# Tuning a minibinder against a glycerophosphodiester phosphodiesterase

The starting design is a 92-residue minibinder that lays its first helix against a glycerophosphodiester phosphodiesterase from Cytophagales. All structures and binding effects here are computed, not measured.

Target sequence: MKTTSLFLLAFLLAYAGVAQPMNRFRDSQTVDAFFKYRADRKRPLILAHRGGPGSADTENSITTFDKTAKALPDVIIEMDVRLTRDSNYVLLHDPTLDRESDATGSVADKTLTELKAIKLKTLSGKLTDQPIPTFTDVLKWNRNRYMLALDVKPGTDPLLVMAEVEKYKAVHSVFVICYSMAEAQKVRDRYPSLWLAVGVNDMAGLERLEKSPLASGRLIALTPQKLQPVSFYERLHKLGILASVGTYGTGQLDEKPLSEATMGYRDLVKQGGDIITTDRPLEVSGLF

Starting binder: GTTKFTMTKSKYIEVMTKVHDATKEDWMTPDKLDVLKAVIEDAKKTFKSEDLPEDVDKSGFEQVGDYEKPGQTLKVYRKQIGPNMVEVIMQM

A model of the two together, with the target as the first chain:
Amino acid sequence: MKTTSLFLLAFLLAYAGVAQPMNRFRDSQTVDAFFKYRADRKRPLILAHRGGPGSADTENSITTFDKTAKALPDVIIEMDVRLTRDSNYVLLHDPTLDRESDATGSVADKTLTELKAIKLKTLSGKLTDQPIPTFTDVLKWNRNRYMLALDVKPGTDPLLVMAEVEKYKAVHSVFVICYSMAEAQKVRDRYPSLWLAVGVNDMAGLERLEKSPLASGRLIALTPQKLQPVSFYERLHKLGILASVGTYGTGQLDEKPLSEATMGYRDLVKQGGDIITTDRPLEVSGLF
Amino acid sequence: GTTKFTMTKSKYIEVMTKVHDATKEDWMTPDKLDVLKAVIEDAKKTFKSEDLPEDVDKSGFEQVGDYEKPGQTLKVYRKQIGPNMVEVIMQM
């Protein structure tokens, strides 16, 4: 009886999701090791787009982040950061509240107090009791356990968001998605050890990257879902740069039945993709 | 081309969100053409705008965007002209 009960308890705990310990990402060396290119890597890193919500989940929410992270301990969590009227940061993809919540109007026209009263909808449109997260609450929830990919939306500056990250001692658990090489260089100049992501659309884009100071590394290239020549990925990897492939969006792999998309996901990794950015992180992770 | 827009801060953010979305789509499917140009042309239909020469004086403007894709570039400059109003220069 006692031996059977202890075994059952250990068995149940082994099948529950496991949170990462606090301060897993404690220094630049740990982050560099996490993103180190490995030619023998068989499993891609998974980047959960807006946390990876299913139809019954909310996007850009701590509830969804926590659910995904417990199931995938090495997941990278992508999120959309927006500025409020009173200079606070919240998570929301759209500039307006209508699609994602029970409210209307622009996030930029609301104070934090007004936003705290608003509740999120699931992807299927069902109202929940989940609030719009503040960025500070996300950093407090994370406690440097998971890598966060920050998509800083228009109306603010990535450097101002990074000042909040510094205030909460979270510099080692984030990287910044930059919308140009110039934006990436501006962030790199202030945070030389910070990992960044930039678009690299084709071989010409790779050549421009190779000639820039960003070629020194600590970079993730956001690359097309259309397979590039093997030399494209090999040249990135020679610089220590990872290739990330987004599979979300209309008509892309994430919208196809999983059985029909499986070879597409595997082909991306086989060709040289190191990171898959996806709306369905658990399903995609299970293919490897 | 170079176009100056006058709009509210919240409308500026909506337009620039479309620019960001178009830029991300271009990363994933770069064989699509004119997505950024289409966003700007749609904005011309919605907001007060003025076509300007490429060498327009940008004194008092801050460069807030520099977007590059195959065959297109977009530079964005912004100037606050009231508590909730901006002028935006979009140069392709």

Along helix 1, binder I13, M16 and H20 gather around target P154, while binder T17 hydrogen-bonds to target R82. Farther on, binder K24 pairs with target E78 and D151, and binder W27 nestles among target I177, Y179, G199 and L222. The next loop and strand 3 add further contacts. Each variant is built on, and compared with, the best design so far: the incumbent.

## S10T/E68K

What comes of a threonine in helix 1 and a charge reversal in strand 3?

Result: The pair is predicted to weaken binding sharply. Binder S10 only grazes target S106 and D109, and binder E68 has no lasting partner, yet the variant cannot be placed reliably. Those sparse contacts do not explain the loss.

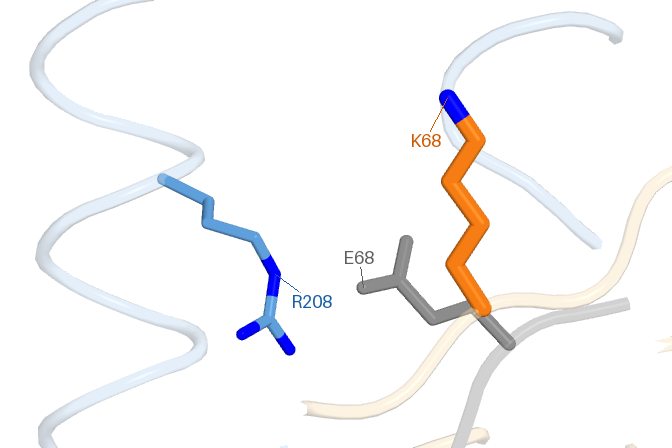
E68K overlaid on the incumbent's pose near target R208, with the old side chain gray, the new one orange and target residues blue. Dashes in these pictures mark polar contacts in a single prediction; the description keeps to bonds found in a majority of the models.

## D21E/P30K

How does the binder fare with a longer acid in helix 1 and a lysine in the following loop?

Result: It comes out far behind in the prediction, with no dependable binding mode. In the incumbent, binder D21 skims target H93 and K153, and binder P30 rests on target N201 and P224. Losing proline's rigidity may loosen the loop, although either substitution could be responsible.

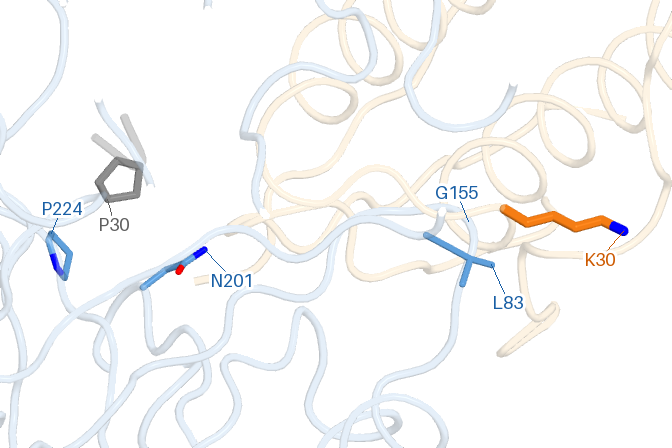
P30K overlaid on the incumbent's pose, with target residues including N201 and P224.

## H20W/D21L

What if two neighboring polar residues in helix 1 become hydrophobic?

Result: The modelled interaction gets much weaker, and the binder's placement becomes uncertain. Binder H20 sits against target P154 and Y179, where tryptophan may be too bulky. Leucine also removes an acid near target H93 and K153, so crowding and lost polarity are both plausible causes.

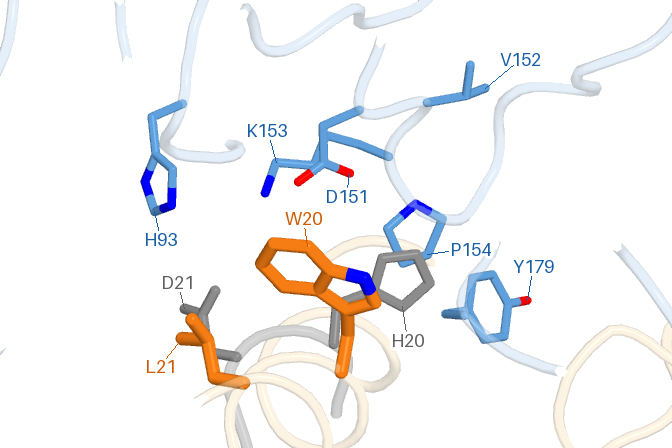
H20W/D21L with target H93, D151, K153, P154 and Y179.

## M16I

Does it matter which hydrophobic residue fills position 16 of helix 1?

Result: This substitution alone is predicted to destabilize the complex severely. Binder M16 leans on target P154, whereas the isoleucine variant finds no convincing position on the target. A shorter side chain that branches near the backbone probably cannot reproduce methionine's flexible reach.

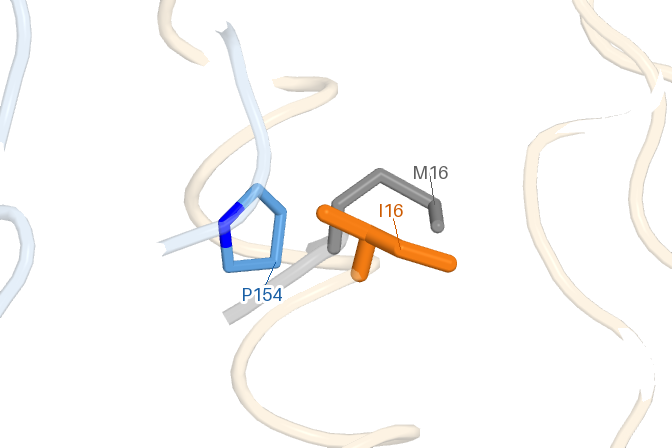
M16I beside target P154.

## T23I/D26I

What do two isoleucines do toward the end of helix 1?

Result: They are predicted to strengthen binding, and this variant becomes the incumbent. Binder I23 lies against target Y179 as threonine did, while I26 gives up aspartate's hydrogen bond to target N201 and only brushes it. A more hydrophobic neighbor may suit the tyrosine ring, or shedding a charge may make the surface easier to bury. Neither substitution is tested alone.

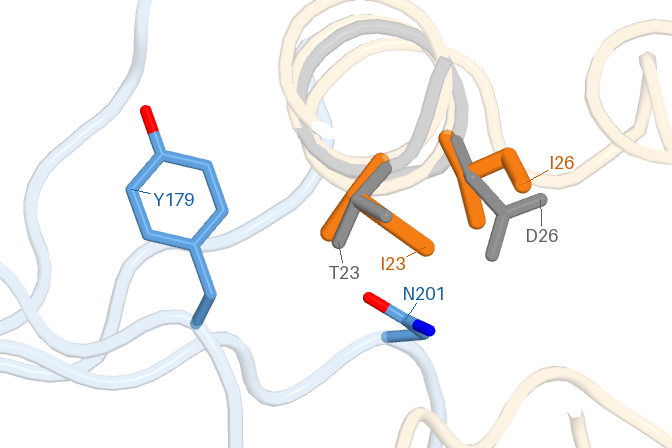
T23I/D26I with target Y179 and N201.

## E25M/I26L

How do methionine and leucine compare in the same stretch of helix?

Result: Predicted binding is about the same, so the incumbent stays. Binder position 25 has no stable partner either way, and leucine at 26 grazes target N201 as isoleucine does. A hydrogen bond appears between binder D21 and target H93, without evident benefit.

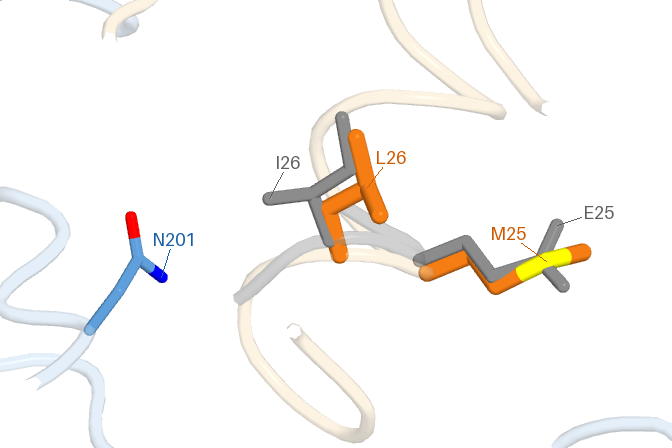
E25M/I26L with target N201.

## E68N

What happens when an acid in strand 3 becomes a shorter, neutral amide?

Result: The variant comes out level in the prediction and is not kept. In the current incumbent, binder E68 forms a salt bridge with target R208, which asparagine hardly reaches. A new bridge between binder D31 and target K226 may compensate, or the original may contribute little.

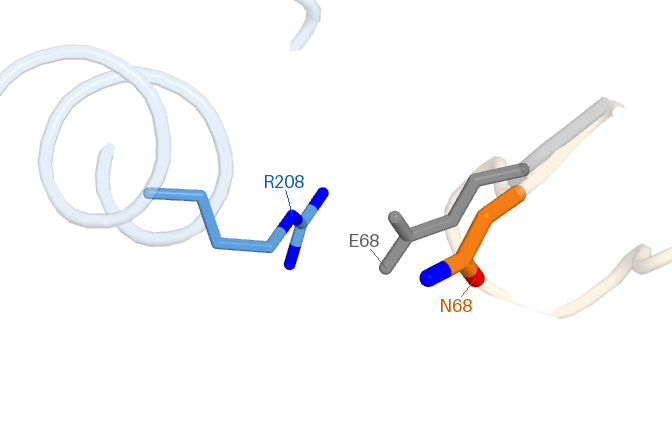
E68N near target R208.

## T17D/T29D

What follows from turning two threonines, in helix 1 and the next loop, into aspartates?

Result: The modelled interaction holds steady, and the incumbent remains. Binder D17 trades a hydrogen bond with target R82 for a salt bridge and still rests on target P95. Binder D29 loses threonine's faint contact with target Q252. The arginine seems to accept either polar partner, though opposing effects could be cancelling.

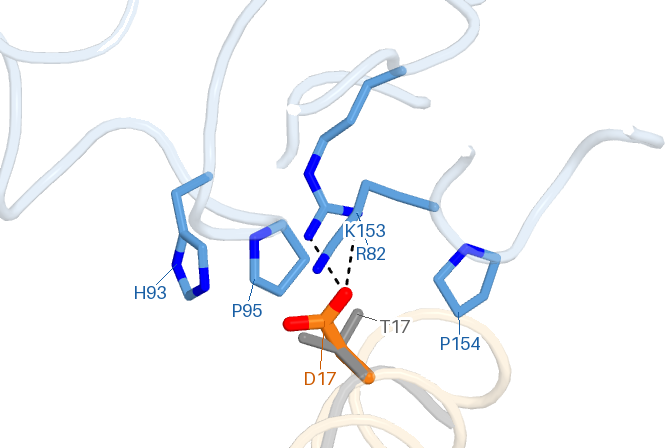
T17D with target R82, H93, P95, K153 and P154.

## S10A/D31I

How does the design respond to alanine in helix 1 and isoleucine in the loop beyond it?

Result: Binding is predicted to weaken greatly. Binder A10 skims target S106 and D109 just as serine does, and neither residue at binder position 31 holds a contact with the target. The contacts leave this drop unexplained.

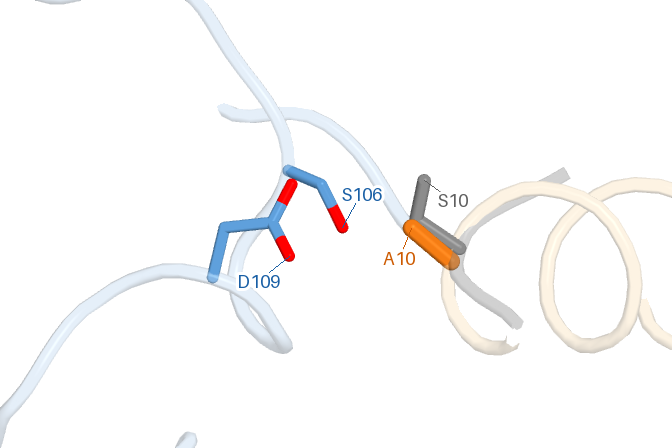
S10A near target S106 and D109.

## W27L/P30E

What if a tryptophan in helix 1 shrinks to leucine while a loop proline becomes glutamate?

Result: This variant comes out behind in the prediction. Binder L27 keeps target L222 but loses I177, Y179 and G199, meeting N201, T223 and P224 instead. The backbone hydrogen bond to target Q225 passes from binder M28 to L27, and binder E30 lies against target K226 rather than N201 and P224. This suggests the segment shifts without the large ring, the rigid proline or both.

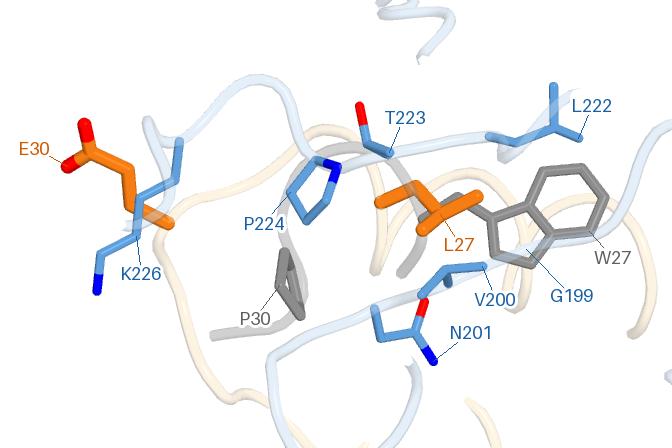
W27L/P30E with target G199, N201, L222, T223, P224 and K226.

## D34S

Does replacing an aspartate in helix 2 with serine make a difference?

Result: The predicted stability of the complex is essentially unchanged, and the substitution is dropped. Neither side chain engages the target consistently, which fits that outcome. The hydrogen bond from binder D21 to target H93 appears here too.

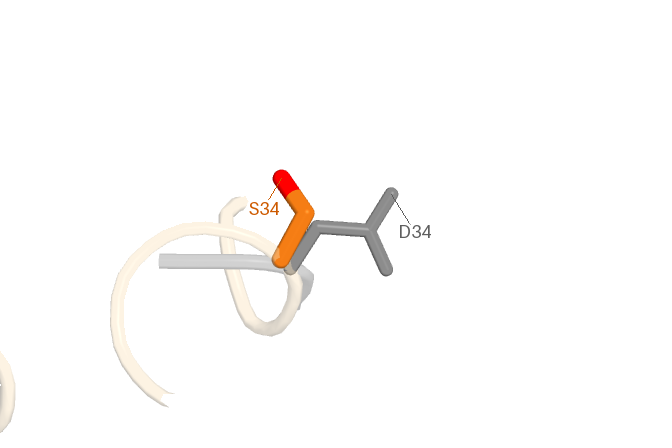
D34S, with no target residue close enough to draw.

## S10Y/K24I

What is the effect of tyrosine early in helix 1 and isoleucine farther along?

Result: The modelled interaction gets far weaker, leaving no trustworthy pose. In the incumbent, binder K24 forms a salt bridge with target D151 and lies along target Y179 and Y248, despite the nearby positive charge of target K153. Losing that bridge is a plausible cause, but tyrosine at binder position 10 could also crowd target S106 and D109.

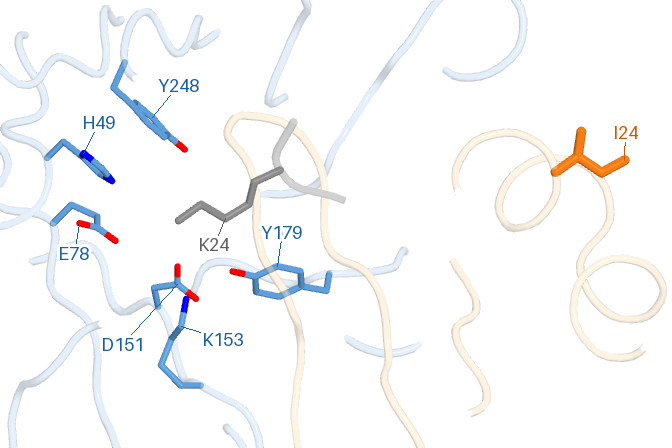
K24I overlaid on the incumbent's pose among target H49, E78, D151, K153, Y179 and Y248.

## K69L

How does leucine compare with lysine in strand 3?

Result: It is predicted to stabilize the complex, making this variant the incumbent. Both side chains merely brush target N201, so the benefit may be indirect. Binder E68 now settles against target S180, and hydrogen bonds form from binder T29 to target Q252 and from binder D21 to target H93. The D21 bond also appears in variants that only tie, so it is unlikely to explain the gain alone.

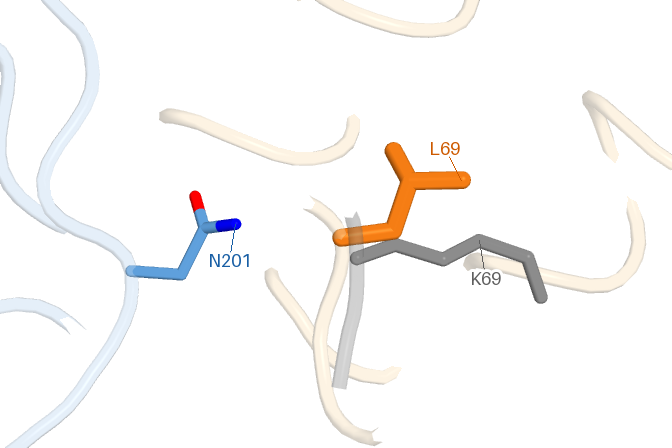
K69L near target N201.

## H20Q

What changes when glutamine replaces histidine in helix 1?

Result: The two designs are about even in the prediction, and histidine stays. Binder Q20 preserves the contacts with target P154 and Y179, suggesting that a polar side chain of similar length can stand in for the ring.

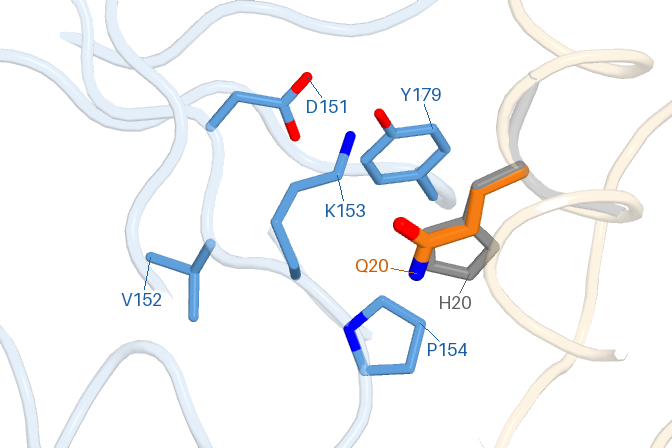
H20Q with target D151, V152, K153, P154 and Y179.

## T23I/D26I/K69L together

The best design carries T23I/D26I/K69L. It comes out far ahead of the start in the prediction, with a confidently modelled interface.

Final binder: GTTKFTMTKSKYIEVMTKVHDAIKEIWMTPDKLDVLKAVIEDAKKTFKSEDLPEDVDKSGFEQVGDYELPGQTLKVYRKQIGPNMVEVIMQM

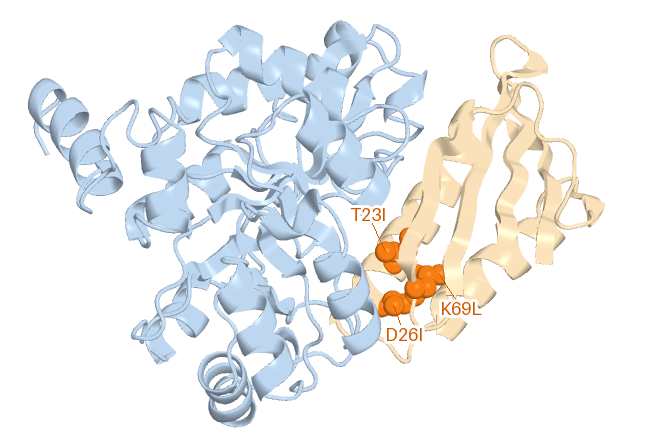
The whole final complex, with the target pale blue, the binder pale orange and the side chains of T23I/D26I/K69L as orange spheres.

## What this target wants from a binder

The predictions favor a helix that covers target P154 and Y179. On the binder, that means flexible methionine rather than isoleucine at 16, the clearest single-position lesson, and a medium-sized histidine or glutamine at 20. Threonine or aspartate at 17 can partner target R82. Paired substitutions suggest keeping lysine at 24 for target D151, tryptophan at 27 for the patch around target I177 and L222, and proline at 30.

Around this core, the predictions prefer hydrophobic binder residues: isoleucines at 23 and 26, taken together, and leucine at 69. Positions 25 and 34 look tolerant.

Combinations to avoid include H20W/D21L and those that remove binder K24, W27 or P30. Binder S10 also deserves caution: every variant that changes it is predicted to bind far more weakly, although each carries a second substitution that could be the cause.